A nanobody against a rhodanese-like protein from a Saprospiraceae bacterium

The binder covers a surface of helices and loops on a rhodanese-like domain-containing protein from a Saprospiraceae bacterium. Aromatic and aliphatic side chains are exposed there, with several arginines alongside. Nothing here has been tested at the bench, and all structures and binding outcomes are computed.

Target sequence: MDSTCVIPRWQLLKQDLINLDADAFLQAVEQHKNAVLLDVRTKQEFDSGSLPGAKHLNYFSYSFLDELEQLDRSRTYFLFCRTGRRSVRAGILMKNWGFQKLVHLDGGLTALPKSLADL

Starting nanobody: QVQLVESGGGVVQPGRSLRLSCAASGSTDDIESMGWYRQAPGKQRELVASIPLDDGTKNYADSVKGRFTISRDNSKNTMYLQMNSLKPEDTAVYYCYAIAFNDESVYDVTRPVYWGQGTQVTVSS

Residues are numbered sequentially along each chain, without an antibody numbering scheme. Each step alters the working design, the best so far, and is compared with it.

Step 1 is Phe101Tyr in the binder's CDR3, where the phenylalanine rests against the target's Leu13, Arg89 and Leu93. The modelled interaction is essentially unchanged, and phenylalanine stays. Tyrosine keeps those contacts and adds a hydrogen bond to the backbone of Arg89. The ring probably does most of the work, with the new bond only repaying the cost of taking the hydroxyl out of water.

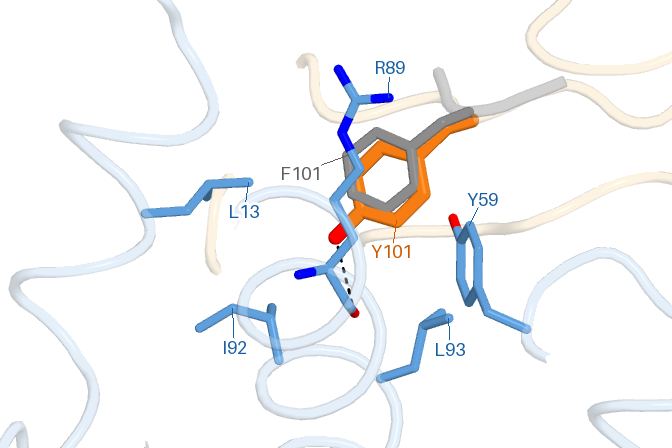
Phe101Tyr near target Leu13, Tyr59, Arg89, Ile92 and Leu93, with the old side chain gray, the new one orange and the target's residues blue. Only one of the repeated predictions is pictured each time, with dashes for its possible hydrogen bonds; the description keeps to bonds found in a majority of the models.

Step 2, Phe101Glu, replaces the same ring between target Leu13, Arg89 and Leu93 with an acid. This variant scores below the working design and is dropped. The model cannot place it on the target with confidence. Although an arginine is close, a carboxylate is probably a poor partner for the two leucines.

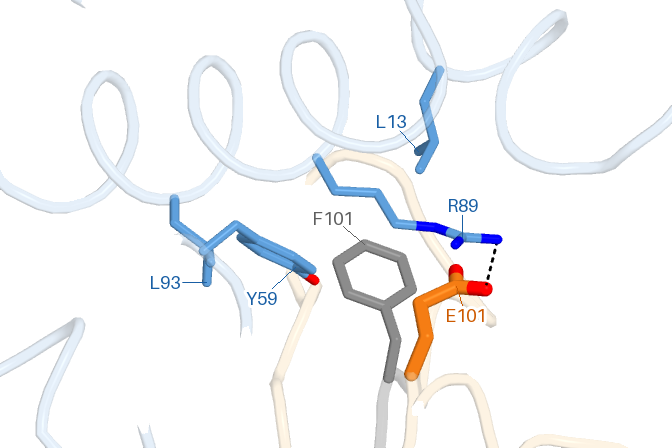
Phe101Glu with target Leu13, Tyr59, Arg89 and Leu93.

In step 3, Pro52Ile changes a CDR2 residue that lies against the target's Phe60. The result is a predicted gain, and the variant becomes the working design. Isoleucine also meets Phe60, and its branched side chain may cover the ring better. Other contacts shift too: binder Asp55 trades its salt bridge with target Arg86 for one with Arg82, and binder Glu32 loses touch with target Tyr59. The gain may therefore partly reflect a resettled interface.

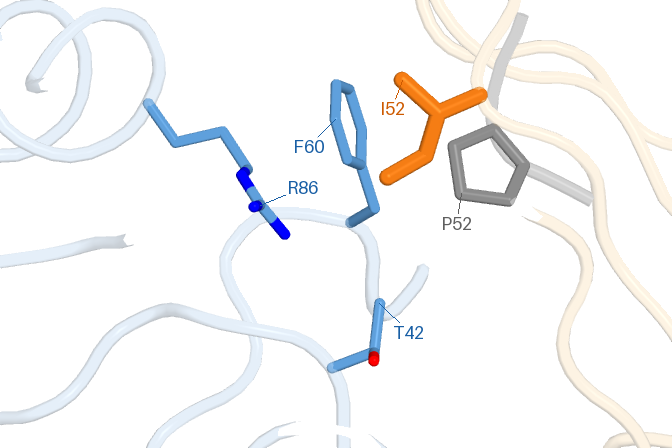
Pro52Ile with target Thr42, Phe60 and Arg86.

Step 4 makes Ser33Leu in CDR1, at a serine that also touches target Phe60. It scores level with the working design and is not kept. Leucine contacts the same ring, but its extra nonpolar surface brings no evident benefit in this setting.

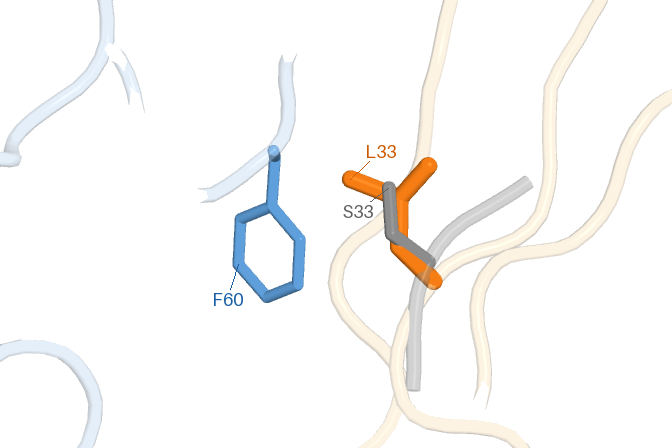
Ser33Leu with target Phe60.

Step 5 is Asn59Ala in CDR2, where the asparagine now sits against target Thr42 and hydrogen bonds to it. There is no clear predicted gain or loss, so asparagine remains. Alanine still touches Thr42 without the hydrogen bond, which suggests that this bond contributes little.

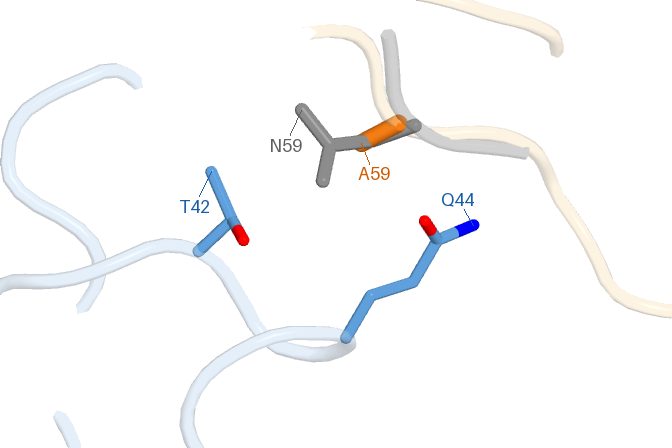
Asn59Ala with target Thr42 and Gln44.

Step 6 combines Ser33Leu with Ile99Pro in CDR3. Both original residues contact target Phe60. The modelled interaction gets stronger, and both changes enter the working design. Leu33 lies against Phe60 while Pro99 only grazes it. Binder Glu32 regains its contact and hydrogen bond with target Tyr59, and binder Val106 leaves target Asp16 and Ile92. Since Ser33Leu alone made no difference, the proline appears to be needed, but it may act either independently or with the leucine. It could stiffen CDR3 or make room for the larger residue at position 33.

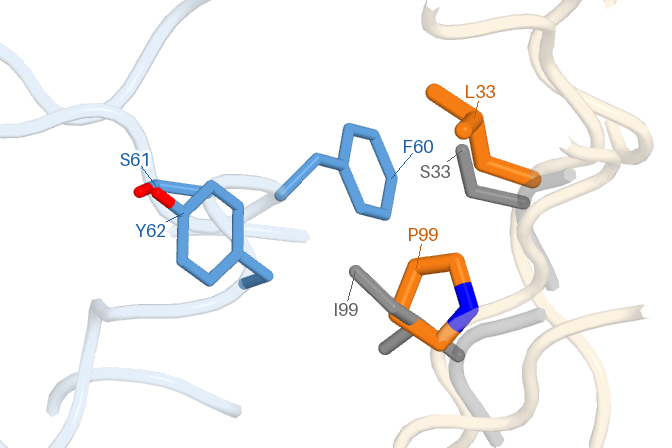
Ile99Pro and Ser33Leu with target Phe60, Ser61 and Tyr62.

Step 7 pairs Tyr107Thr with Arg111Ile, both in CDR3. The tyrosine only brushes target Asn96, whereas the arginine lies along target Tyr59, Leu65 and Leu93 and hydrogen bonds to the Tyr59 backbone. A large predicted loss follows, and the pair is discarded. Thr107 remains marginal to the interface. Ile111 touches Tyr59, Phe64 and Leu93 but cannot supply the hydrogen bond. Binder Asn59 and Tyr60 also lose their bonds to target Thr42 and Gln44. Removing the arginine is a plausible cause, although the two changes are not separated.

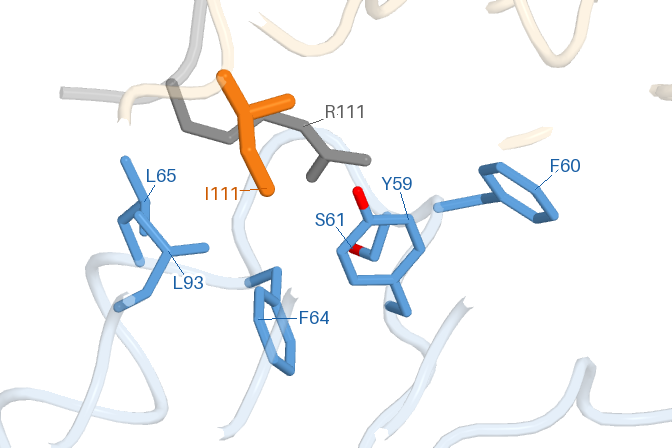
Arg111Ile with target Tyr59, Phe60, Ser61, Phe64, Leu65 and Leu93.

Step 8 is Phe101Leu, at a ring that now contacts target Ile92 as well as Leu13, Arg89 and Leu93. The variant scores far below the working design and is set aside. Leucine retains only Arg89, and binder Arg111 loses target Leu65. Being hydrophobic is apparently insufficient here, perhaps because leucine lacks the length and flat face needed to span the site.

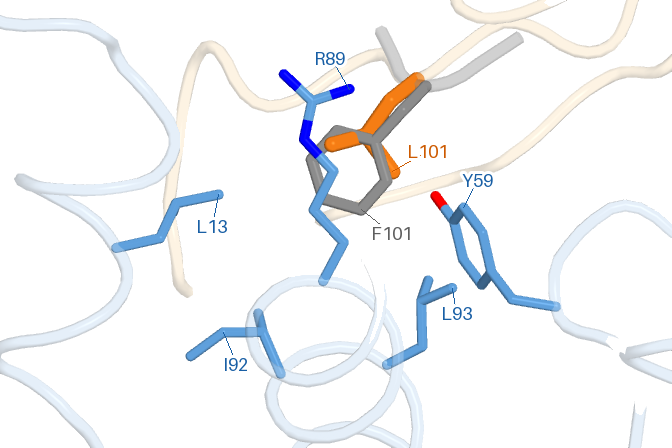
Phe101Leu with target Leu13, Tyr59, Arg89, Ile92 and Leu93.

Step 9, Phe101His, puts an imidazole in place of the phenyl ring that meets target Leu13, Arg89, Ile92 and Leu93. The modelled interaction gets weaker, and phenylalanine is retained. Histidine likewise reaches only Arg89. Binder Asp103 switches its salt bridge from target Arg9 to Arg89, and binder Glu32 no longer nestles against target Tyr59 and Arg89. Taken together, the substitutions suggest that this position needs a full six-membered aromatic ring, as in phenylalanine or tyrosine.

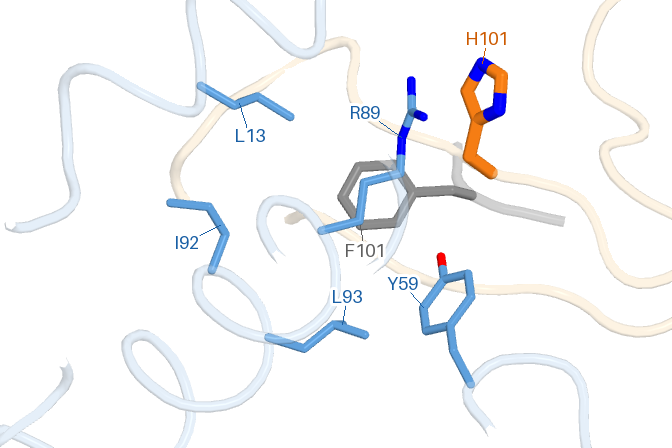
Phe101His with target Leu13, Tyr59, Arg89, Ile92 and Leu93.

Step 10 joins Asn59Gly in CDR2 with Thr110Ser in CDR3. The asparagine hydrogen bonds to target Thr42, and the threonine lightly touches target Leu65 and Leu93. The predicted loss is large, and neither change is kept. Gly59 just skims target Gln44, and Ser110 has no persistent partner. Binder Tyr60 loses its backbone bond to Gln44, and binder Arg111 loses Leu93. Alanine was tolerated at position 59 earlier, so the missing amide alone is an unlikely explanation. Glycine may loosen the backbone, or the threonine's methyl group may support CDR3.

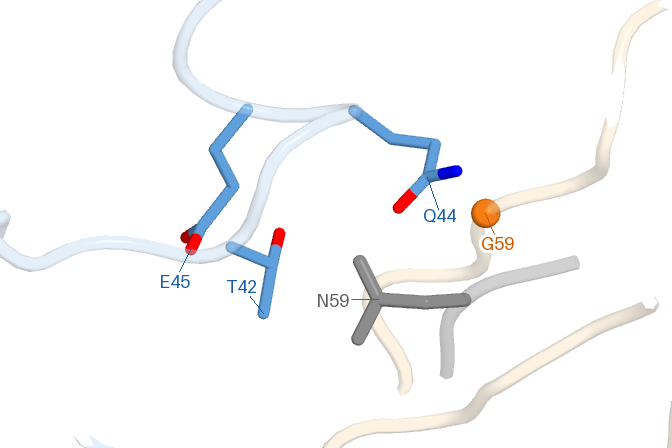
Asn59Gly with target Thr42, Gln44 and Glu45.

In step 11, Thr110Arg alone replaces the threonine at the edge of target Leu65 and Leu93. It scores below the working design and is not adopted. The arginine finds no lasting contact with the target, and binder Val106 comes away from target Leu13. These small differences do not clearly explain the result, though the β-branched threonine may help hold the loop's shape.

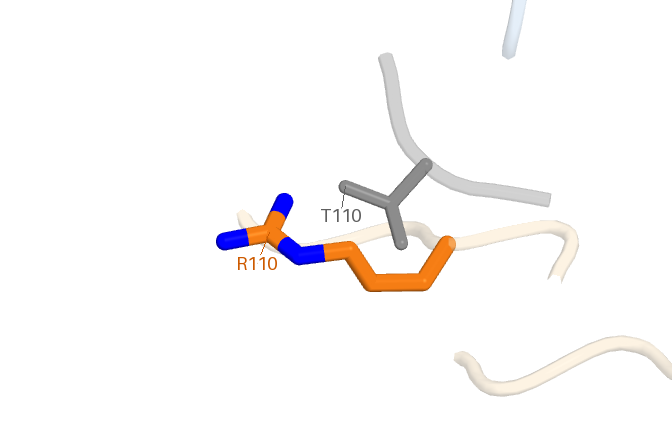
Thr110Arg, with no target residue close enough to be drawn.

Step 12 is Val113Asn in CDR3, where the valine sits against target Tyr62. The modelled interaction gets stronger, and the working design takes up the change. Asparagine preserves that contact and adds a hydrogen bond to the Tyr62 backbone, while binder Asp54 loses its close packing with target Arg85. The likely benefit is that a short amide can satisfy a main-chain group without giving up the neighboring tyrosine.

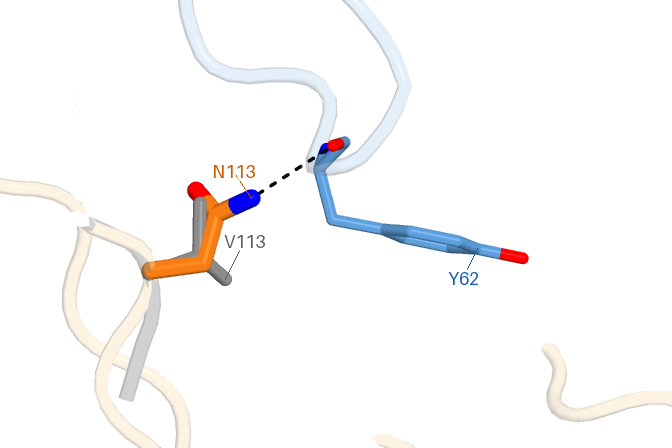
Val113Asn with target Tyr62.

Step 13 combines Asp55Glu in CDR2 with Arg111Pro in CDR3. The aspartate forms a salt bridge with target Arg82. The arginine bonds to the backbone of target Tyr59 and Ser61 and touches Tyr59, Leu65 and Leu93. The pair scores far below the working design and is dropped. No reliable bound arrangement emerges, so new contacts cannot be assigned. Proline has neither arginine's reach nor its hydrogen bond donors and seems the more disruptive change, but a contribution from Asp55Glu cannot be excluded.

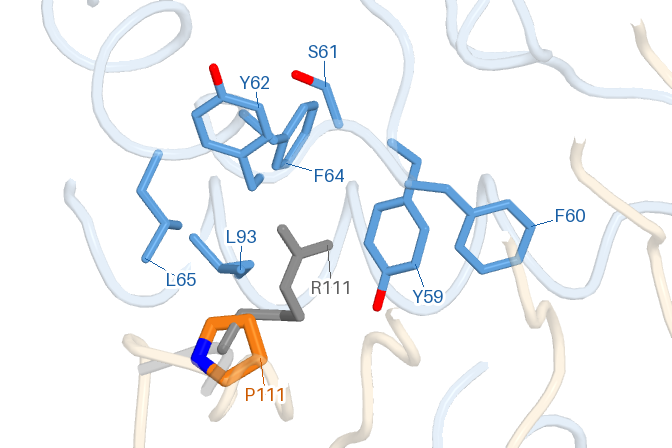
Arg111Pro with target Tyr59, Phe60, Ser61, Tyr62, Phe64, Leu65 and Leu93.

Step 14 makes Val109Pro in CDR3, at a valine in contact with target Leu65, Asn96 and Trp97. The outcome is a predicted loss, so valine stays. Proline keeps Asn96 and picks up Ile92 but leaves Leu65 and Trp97. Binder Phe101 also loses target Ile92, and binder Asn59 loses target Thr42. The proline ring probably redirects the loop away from the nonpolar surface that valine covers.

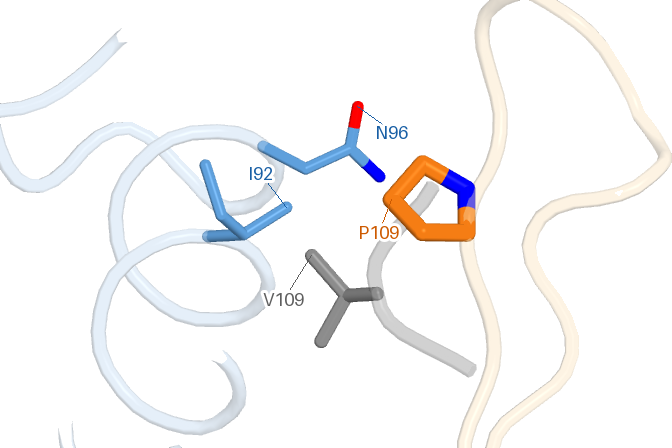
Val109Pro with target Ile92 and Asn96, with the old binder laid onto the new pose.

Step 15 is Asp54Glu in CDR2, where the aspartate forms a salt bridge with target Arg85. The modelled interaction holds steady, and aspartate is retained. Glutamate keeps the bridge and also lies against the arginine. A flexible arginine can presumably accommodate either length of acid.

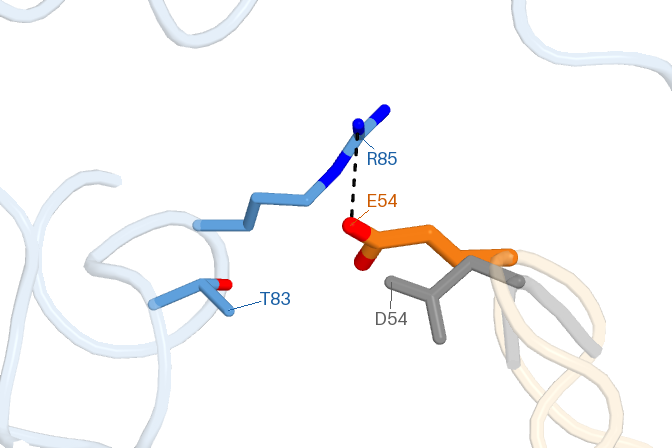
Asp54Glu with target Thr83 and Arg85.

The best design overall is the one from step 12, carrying Ser33Leu, Pro52Ile, Ile99Pro and Val113Asn. It scores far above the starting nanobody, and its interface is predicted with confidence.

Final nanobody: QVQLVESGGGVVQPGRSLRLSCAASGSTDDIELMGWYRQAPGKQRELVASIILDDGTKNYADSVKGRFTISRDNSKNTMYLQMNSLKPEDTAVYYCYAPAFNDESVYDVTRPNYWGQGTQVTVSS

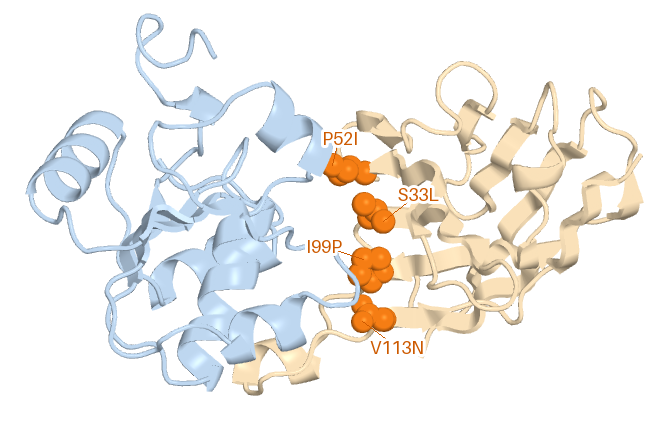
The whole final complex, with the target pale blue, the binder pale orange and the side chains that differ from the start as orange spheres.

The predictions favor a binder that surrounds the target's aromatic loop. Target Phe60 is covered by binder Ile52 and Leu33, the latter adopted together with Pro99. Target Tyr62 is met by binder Tyr37, Tyr97, Trp115 and Asn113, whose backbone-binding amide is preferred over valine. On the helical face, binder position 101 needs phenylalanine or tyrosine to span target Leu13, Arg89, Ile92 and Leu93, and Val109 suits target Leu65 and Trp97. Binder Arg111 appears worth keeping for its bonds to the backbone of target Tyr59 and Ser61, although it was only replaced in paired changes.

Binder acids at positions 32, 54, 55 and 103 pair with target Arg89, Arg85, Arg82 and Arg9, respectively, and either acid serves at 54. Binder position 59 tolerates alanine. The predictions argue against glutamate, leucine or histidine at binder position 101, proline at 109 and arginine at 110, and they suggest caution in replacing Arg111 or trimming positions 59 and 110 together.